# Nanobody mutations against a Mucoromycota CSD domain-containing protein

The target is a CSD domain-containing protein from Mucoromycota, possibly just one domain of it.

Target sequence: MTTSTSTTGPIRKLGHVKFFNSTKGYGFIIPTEPLVETIIGQPSIEVFVHHSAILGGGFKSLAEGEMVEYDLIQGPKGMQAANVSGPEGKPVRGDPNAHRPYHHYRYQRYI

Starting nanobody, numbered sequentially rather than by an antibody scheme: DVQLQASGGGSVQAGGSLRLSCVASQNLSRNAVWGWYRQVPGSQRERVALINRIDTYLAGSVEGRFTISRDNAKNSIYLQMNNLKPEDSAVYYCRAMWGSSYWGQGTQVTVSS

Predicted structure:
């Protein structure tokens, strides 16, 4: 895909989350289909994802292994995901541990 | 080296059901992504369903009719295909991704009207 076309829309891709560090707010996605065809013996290319790219409300996180749909764009550190959702536009699953704030339990402990 | 064996294909009338199975020759990581693809001669192989430890995907054309499942103890995945239509006729291939991609030989599904 060249950047010189009059069409500027991102291309939706499907992949799964290799990992996501909810404290640091980033992780990587492994695409389901290879970005470059016929790379024999080469591991799949990983796509960077920042929490700000995750669609939806609330605390933005991704669970290891969850399926995601995303736009593949060129970012400052290489290929990057944008507009990250679950498949077919569904909400992301997210990391259950990210929905249970560590500080919340510590506060309750000391009351 | 991982080998995948798909089975369970056959001929069925429209509205019928089939259950496909795919077994791996050795244990794969629980984080491996497994899937079913299908291909009609002369067309590109299309993604039908994916599954891993925590999530599943179904193509829109089969959602509500097909279910993918996994049995880690048997190193296997399954595709339950209900309410089959003639357009579901294809060779079905299983795939596993763990670092590399592994493909089964395929199993023919033929749905007659």
């Amino acid at each position: 895909m060249t950047t010189s076309t009059s069409t500027t829309g991102p291309i939706r891709k499907l992949g799964h989350v290799k990992f996501f560090n909810s404290t640091k707010g980033y992780g990587f996605i492994i695409p389901t289909e290879p970005l470059v065809e016929t790379i024999i013996g080469q591991p799949s290319i990983e796509v960077f994802v920042h929490h700000s790219a995750i669609l939806g409300g609330g605390f933005k996180s991704l669970a290891e292994g969850e399926m995601v749909e995303y736009d593949l764009i060129q970012g400052p550190k290489g290929m990057q995901a944008a507009n990250v959702s679950g498949p077919e536009g569904k909400p992301v699953r997210g990391d259950p541990n990210a929905h249970r704030p560590y500080h919340h339990y510590r506060y309750q402990r000391y009351i | 080296d991982v080998q995948l064996q798909a089975s369970g294909g056959g001929s069925v009338q429209a509205g019928g059901s089939l259950r496909l199975s795919c077994v791996a020759s050795q244990n794969l990581s629980r984080n491996a992504v497994w899937g079913w693809y299908r291909q009609v001669p002369g067309s590109q192989r299309e993604r039908v369903a994916l599954i891993n430890r925590i999530d599943t995907y179904l193509a829109g054309s089969v959602e509500g009719r097909f279910t993918i499942s996994r049995d880690n103890a048997k190193n296997s995945i399954y595709l339950q295909m209900n309410n089959l239509k003639p357009e579901d006729s294809a060779v079905y291939y299983c795939r596993a991704m763990w670092g590399s991609s592994y493909w089964g030989q395929g199993t023919q599904v033929t749905v007659s009207s």

All structures and binding effects here are computed estimates that still need checking by experiment.

## CDR2 and the target's Met67 surface

Relative to the starting design, our first incumbent, Leu50Met/Asp55Glu weakens the predicted interaction. In CDR2, Leu50 rests on the target's Thr32 and Met67, while Asp55 packs against target Glu66 and Met67, hydrogen-bonds to the Met67 backbone and forms a salt bridge with Arg93. Both replacements are longer and more flexible, which may disturb that fit, but the mutant has no reliable pose to check.

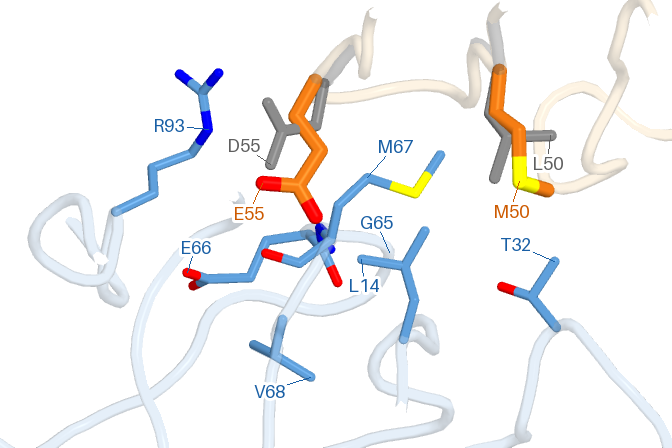
Leu50Met/Asp55Glu overlaid on the incumbent's pose near target Thr32, Met67 and Arg93, with old side chains gray, new ones orange and target residues blue. Only one of the repeated predictions is pictured each time, with dashes for its possible hydrogen bonds; the discussion ignores those that don't recur across predictions.

Following Asn31His/Asp55Val, the complex shows severely impaired predicted binding. Asn31, in CDR1, only grazes the target's Glu64, so my suspicion falls on position 55, where valine offers no side-chain hydrogen bonds. The mutant's placement is too uncertain to confirm this.

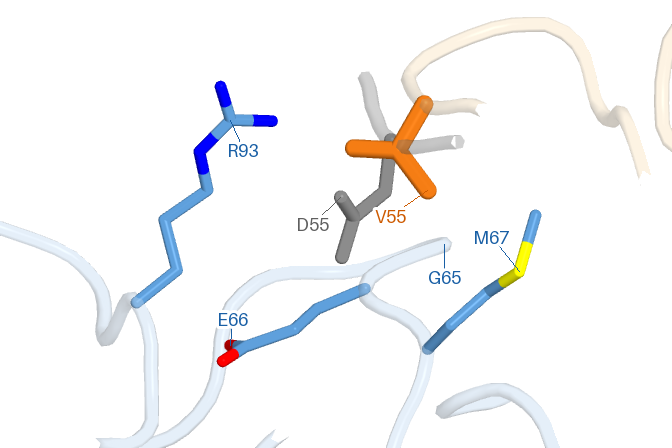
Asp55Val beside target Glu66, Met67 and Arg93.

The Ile51Tyr/Arg53Tyr variant is predicted to bind less strongly. These CDR2 residues only brush the target, at Met67 and Glu64 respectively, and the mutant has no dependable pose. The contacts explain little, though two new rings could distort the loop, and a positive charge near the target's Glu64 is gone.

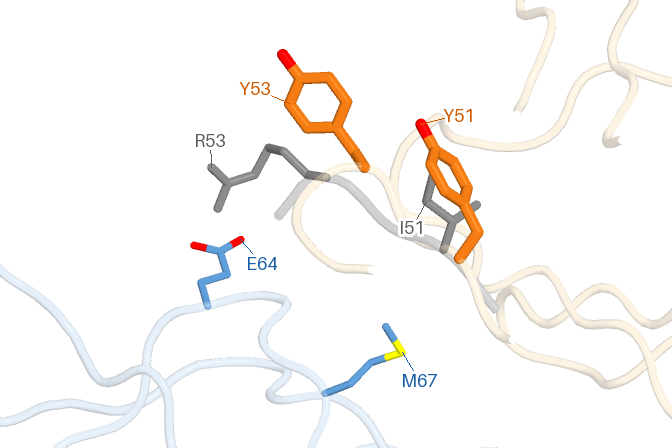
Ile51Tyr/Arg53Tyr with target Glu64 and Met67.

Compared with the incumbent, Leu50Pro/Thr56Val makes the modelled interaction much weaker. Thr56 hardly meets the target's Met67, whereas Leu50 sits against both Met67 and Thr32. Proline has less reach and no backbone NH, so it may upset the strand leading into CDR2. No convincing pose emerges.

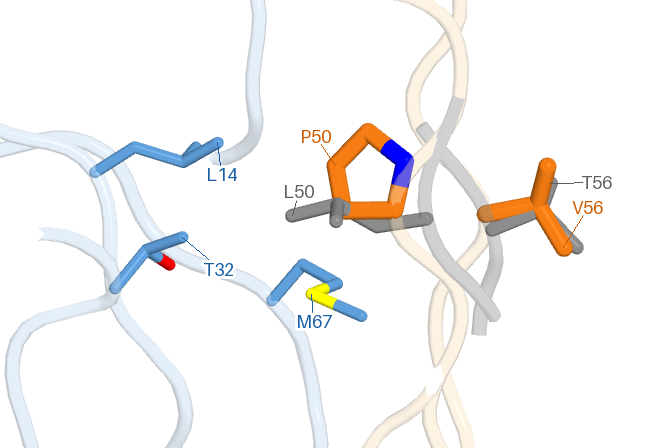
Leu50Pro/Thr56Val superimposed on the incumbent's pose, near target Leu14, Thr32 and Met67.

With Asn52Met/Gly99Asp, predicted binding drops sharply. Asn52 hydrogen-bonds to the backbone of target Gly65 and leans on Met67, and a methionine side chain cannot replace that bond. Gly99 scarcely contacts the target's Ser44, but aspartate could restrict CDR3. Without a trustworthy pose, either mutation could be responsible.

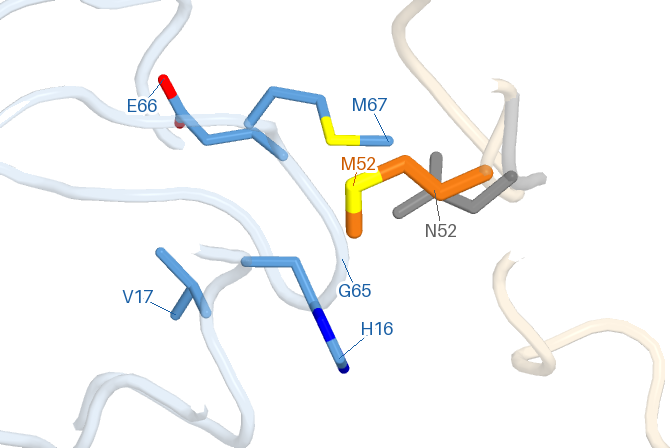
Asn52Met placed on the incumbent's pose, by target Gly65, Glu66 and Met67.

## CDR1 and CDR2, from target His16 to Pro87

The Asn31Ala/Asn52Ser variant is expected to bind about as strongly as the incumbent. Ser52 keeps the hydrogen bond to the target's Gly65 backbone but gives up the Met67 packing, and Ala31 makes no lasting contact. Elsewhere, binder Ala32 gains target His16, binder Arg53 pairs with target Glu64, and binder Tyr57 leaves target Leu14. A small hydrogen-bond donor seems adequate at 52.

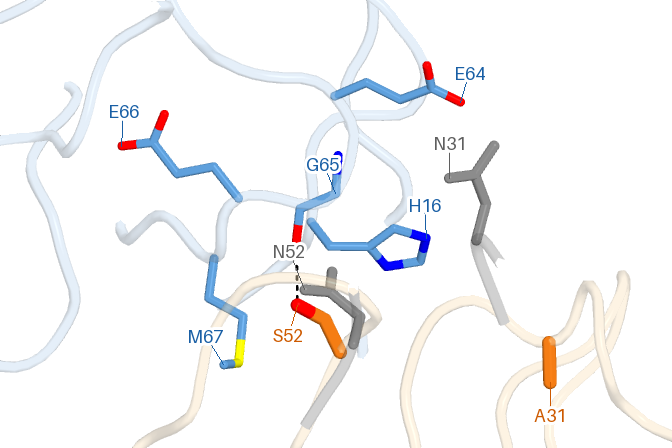
Asn31Ala/Asn52Ser near target His16, Glu64, Gly65 and Met67.

Against the incumbent, Val33Thr/Ile54Asp makes the predicted interaction weaker. Val33, in CDR1, packs on the target's His16. Ile54 covers target Gly65, Glu66 and Arg93, and its backbone hydrogen-bonds to Arg93. The mutant's pose is unresolved, but both sites become more polar, and Asp54 would put a negative charge near an acidic stretch of the target.

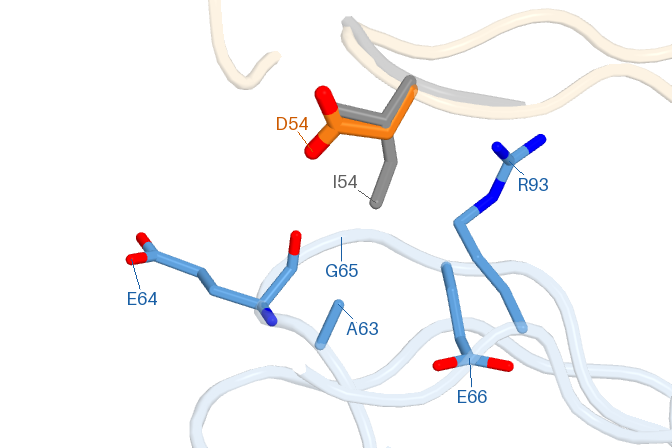
Ile54Asp overlaid on the incumbent's pose, among target Glu64, Gly65, Glu66 and Arg93.

Following Asp55Tyr/Tyr57Arg, the complex shows impaired computed binding and no settled pose. A ring at 55 may be too bulky for aspartate's place against the target's Met67 backbone. Arginine at 57 brings a long, charged chain to where tyrosine lies on the target's nonpolar Leu14 and Pro87.

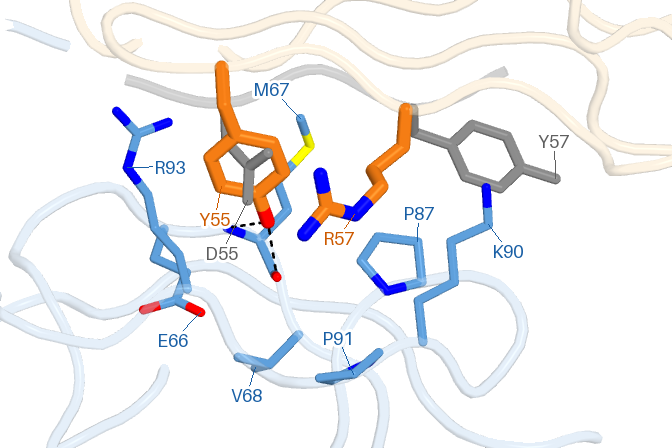
Asp55Tyr/Tyr57Arg with target Met67, Pro87, Lys90 and Arg93.

The Val33Ala/Asn52Ser variant is predicted to bind less strongly. It cannot be placed reliably, but Ser52 is tolerated alongside Ala31, which points toward position 33. Alanine may be too small to maintain valine's packing on the target's His16.

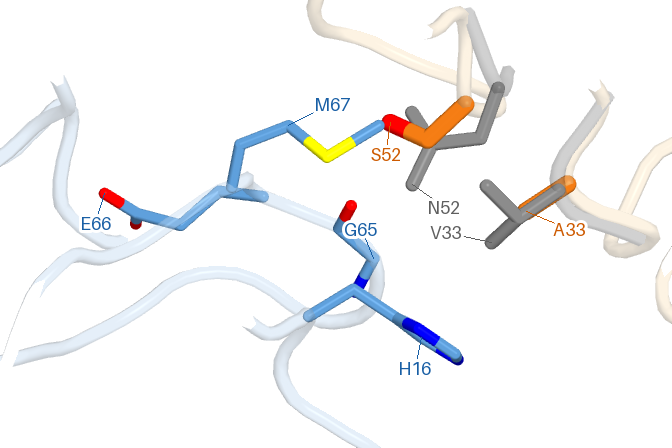
Val33Ala/Asn52Ser set onto the incumbent's pose, near target His16, Gly65 and Met67.

Relative to the incumbent, Ile51Phe/Tyr57Lys greatly weakens the predicted interaction, leaving the pose uncertain. Again a long, positive side chain replaces the ring lying on target Leu14 and Pro87, and again an aromatic replaces Ile51, which has little contact with the target. Both changes echo earlier losses, so I cannot separate them.

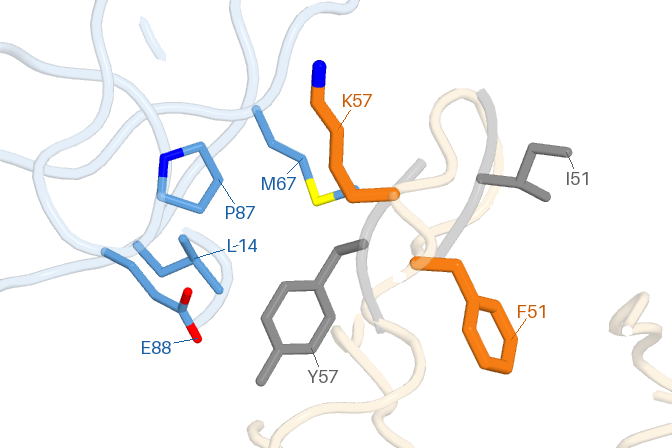
Ile51Phe/Tyr57Lys by target Leu14, Met67 and Pro87.

## The CDR2 tip, facing target Gly65 and Arg93

After Asn31His/Ile54Val, the complex shows improved predicted binding, and this mutant becomes the incumbent. His31 only skims the target's Glu64, as asparagine did. Val54 keeps the Gly65 packing but loses its contacts with target Glu66 and Arg93, while binder Asp55 now packs on Arg93. The shorter side chain may let the loop settle, though the contacts do not clearly explain the gain.

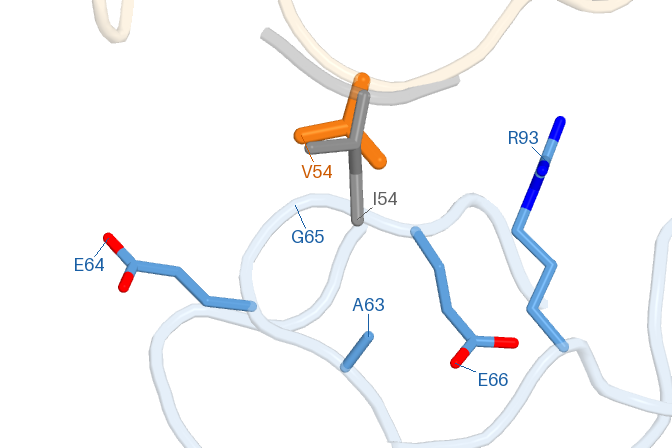
Ile54Val near target Gly65, Glu66 and Arg93.

The Val54Met/Asp55Arg variant is expected to bind far less strongly, and no credible pose is found. Methionine is much longer than the valine resting on target Gly65. Arginine at 55 would also face the target's Arg93, turning a salt bridge into likely repulsion.

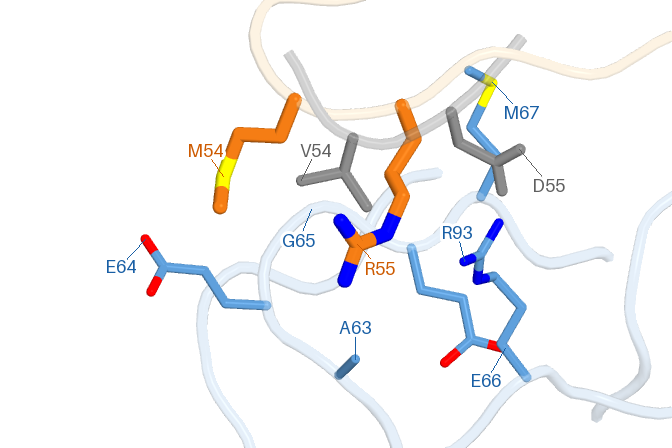
Val54Met/Asp55Arg beside target Gly65, Met67 and Arg93.

Compared with the incumbent, Val33Ile/Asp55Gln strengthens the predicted interaction, so both mutations are carried forward. The pose shifts, and Ile33 trades the target's His16 for Leu14, Gly15, Thr32 and Met67, a largely nonpolar patch that suits it. Gln55 keeps the packing on target Glu66 and Met67 and the backbone hydrogen bond, but loses Arg93, so that salt bridge is evidently dispensable here.

In the new pose, binder Leu50 reaches target Leu14 and Pro87. Framework Arg47 leaves Leu14 and switches its salt bridge from target Glu33 to Glu69, and framework Tyr37 loses its bond to Glu33. With so much moving, neither mutation earns sole credit.

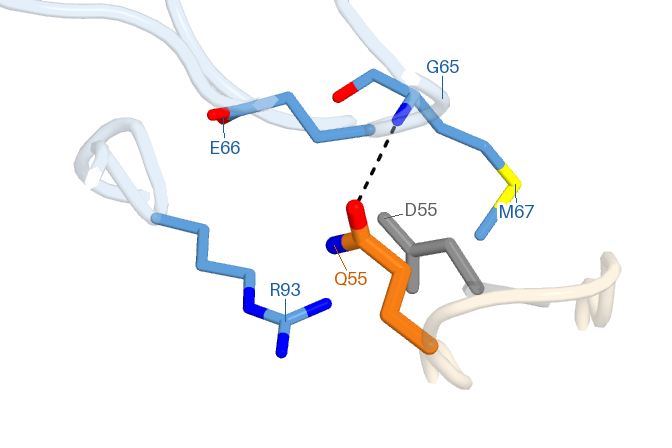
Asp55Gln with target Glu66, Met67 and Arg93.

## Contacts around target Pro87 and Glu33

Following Leu50Tyr/Arg95Ser, modelled binding is heavily impaired. Tyr50 touches the same target residues as leucine (Leu14, Met67 and Pro87), and binder Arg47 adds packing on target Glu88. In CDR3, however, Ser95 cannot replace arginine's salt bridge with target Glu33 and makes no steady contact. That loss is the likelier cause, although the larger ring may contribute.

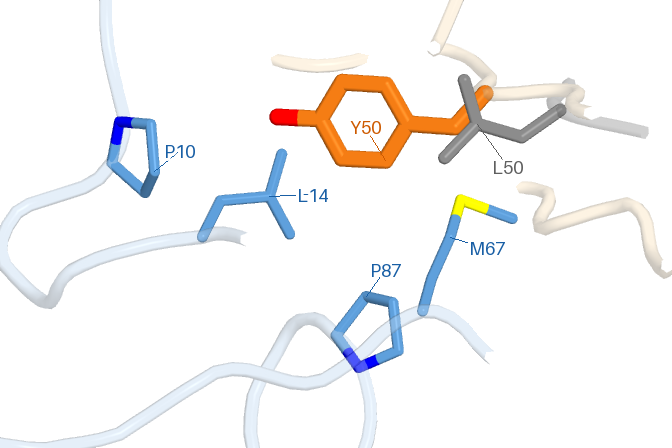
Leu50Tyr against target Leu14, Met67 and Pro87.

The Tyr57Ser/Ser100Arg variant is predicted to bind more strongly, and takes over as incumbent. Tyr57 by now lies on target Pro87, Glu88 and Lys90, and serine retains only Pro87. Arg100 lightly touches target Thr32 and Glu33, while neighboring Ser101 gains a backbone hydrogen bond to Glu33. Extra positive charge may help CDR3 settle by that glutamate, or shedding the ring may ease crowding.

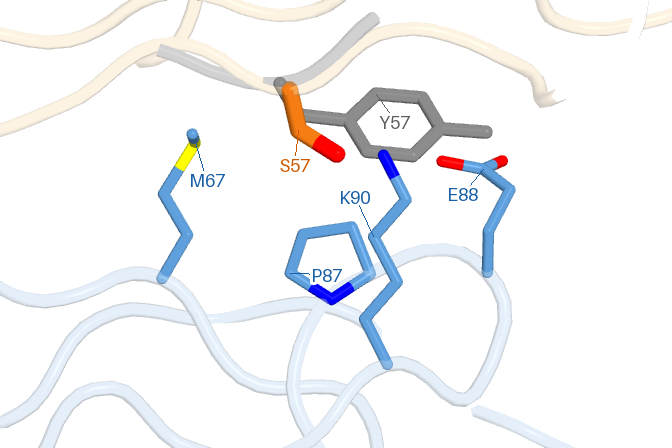
Tyr57Ser near target Pro87, Glu88 and Lys90.

Relative to this incumbent, Ile51Leu/Arg53Asp weakens the predicted interaction. Leu51 remains at the fringe of the target's Met67, just as isoleucine was. Arg53, though, now forms a salt bridge with target Glu64, and Asp53 makes no stable contact. The charge reversal is the natural suspect.

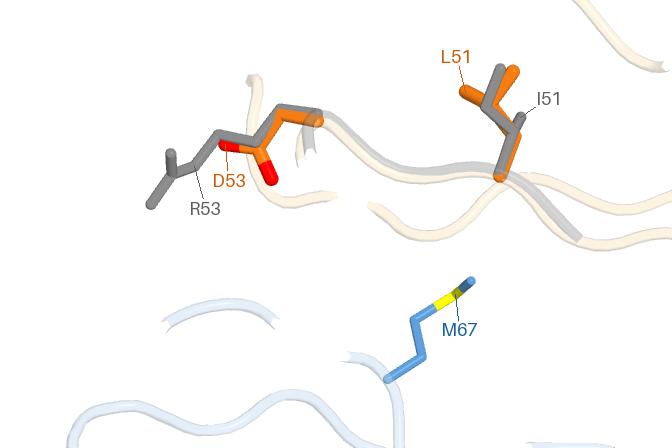
Ile51Leu/Arg53Asp with target Met67, the earlier binder overlaid on the new pose.

With Ser57Ala/Ser101Ala, the complex shows impaired predicted binding. Ala57 still packs on the target's Pro87. Ser101 hydrogen-bonds to target Glu33 through both backbone and side chain, whereas Ala101 is left with a glancing contact, suggesting that the hydroxyl helps anchor CDR3.

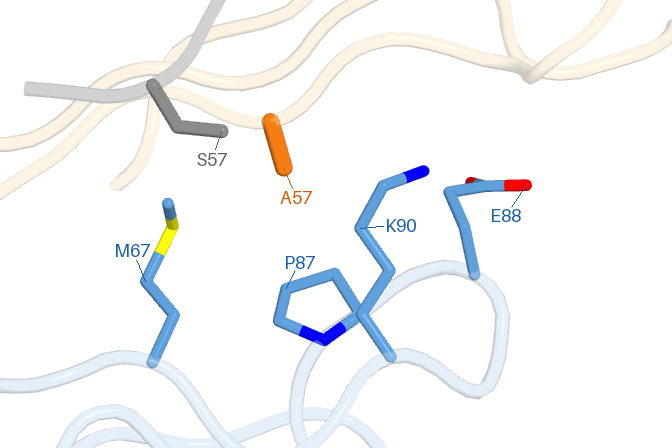
Ser57Ala beside target Pro87, Glu88 and Lys90.

## CDR1 beside target His16

The Ser29Tyr/Leu58Tyr variant is expected to bind about as strongly, so the incumbent stays. Tyr29 reaches the target's His16 where serine had no steady partner, and binder Arg30 and His31 engage target Glu64. But Tyr58 only grazes target Glu88 and lacks leucine's backbone hydrogen bond to Lys90. Binder Ile33, Leu50 and Val54 also lose contacts with target Thr32, Pro87 and Arg93, respectively. The gains and losses appear to cancel.

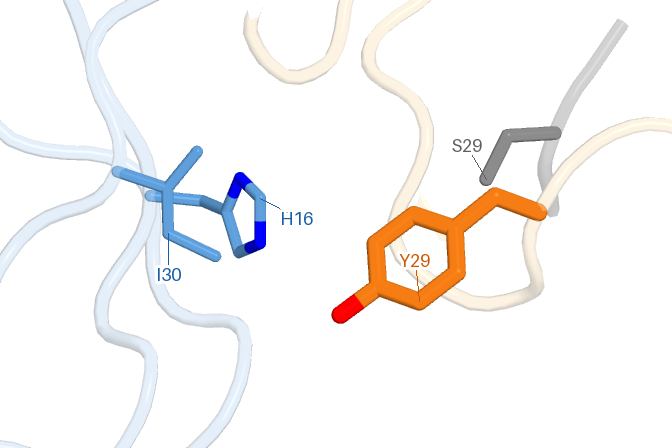
Ser29Tyr near target His16 and Ile30.

Against the incumbent, Ser29Tyr/Thr56Ile makes the predicted interaction neither stronger nor weaker, and is not kept. Tyr29 both packs on and hydrogen-bonds to the target's His16, and the Glu64 contacts recur. Ile56, like threonine, hardly reaches target Met67. Meanwhile binder Ile33, Gln55 and Leu58 lose their contacts with target Thr32, Glu66 and Lys90, respectively. Both Tyr29 mutants seem to redistribute the interface without improving it.

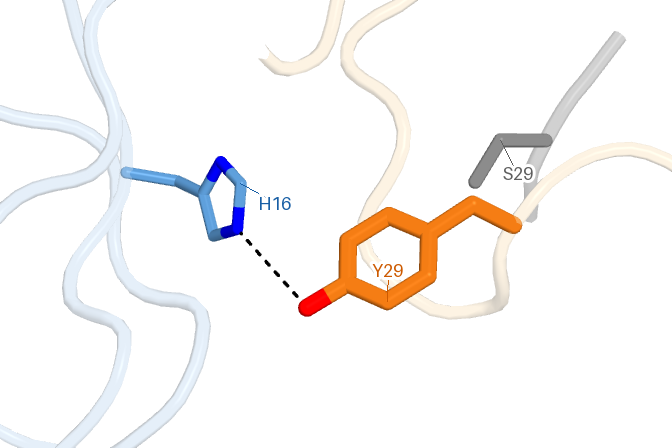
Ser29Tyr with target His16.

## What this target wants

The best design carries Asn31His/Val33Ile/Ile54Val/Asp55Gln/Tyr57Ser/Ser100Arg. It is predicted to bind far better than the start, and its interface is modelled with confidence.

Final sequence: DVQLQASGGGSVQAGGSLRLSCVASQNLSRHAIWGWYRQVPGSQRERVALINRVQTSLAGSVEGRFTISRDNAKNSIYLQMNNLKPEDSAVYYCRAMWGRSYWGQGTQVTVSS

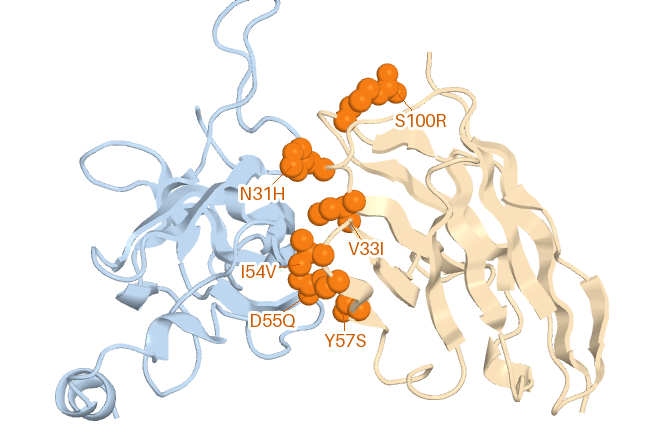
The final complex, with the target pale blue, the binder pale orange and side chains that differ from the start as orange spheres.

The predictions favor a nonpolar center, with binder Ile33, Leu50 and Met97 covering the target patch of Leu14, Thr32 and Met67, and binder His31 and Trp98 on target His16. In CDR2, they favor hydrogen-bonding side chains at 52 (asparagine or serine) and 55 (glutamine or aspartate), facing the target's Gly65 and Met67 backbone. Position 54 suits a compact hydrophobic residue, and 57 can be as small as serine.

Around that center, they favor arginines opposite the target's glutamates: binder Arg95 with Glu33, Arg53 with Glu64, and Arg47 with Glu69 and Glu88. Binder Ser101 adds hydrogen bonds to target Glu33, and binder Glu63 pairs with target Lys90.

They disfavor shrinking binder residue 33, replacing Leu50, putting aromatics at 51, acids at 53 or 54, valine, tyrosine, arginine or glutamate at 55, or long positive side chains at 57, and losing the CDR3 bonds to target Glu33. Because every mutant changes two positions, these single-residue preferences remain inferences.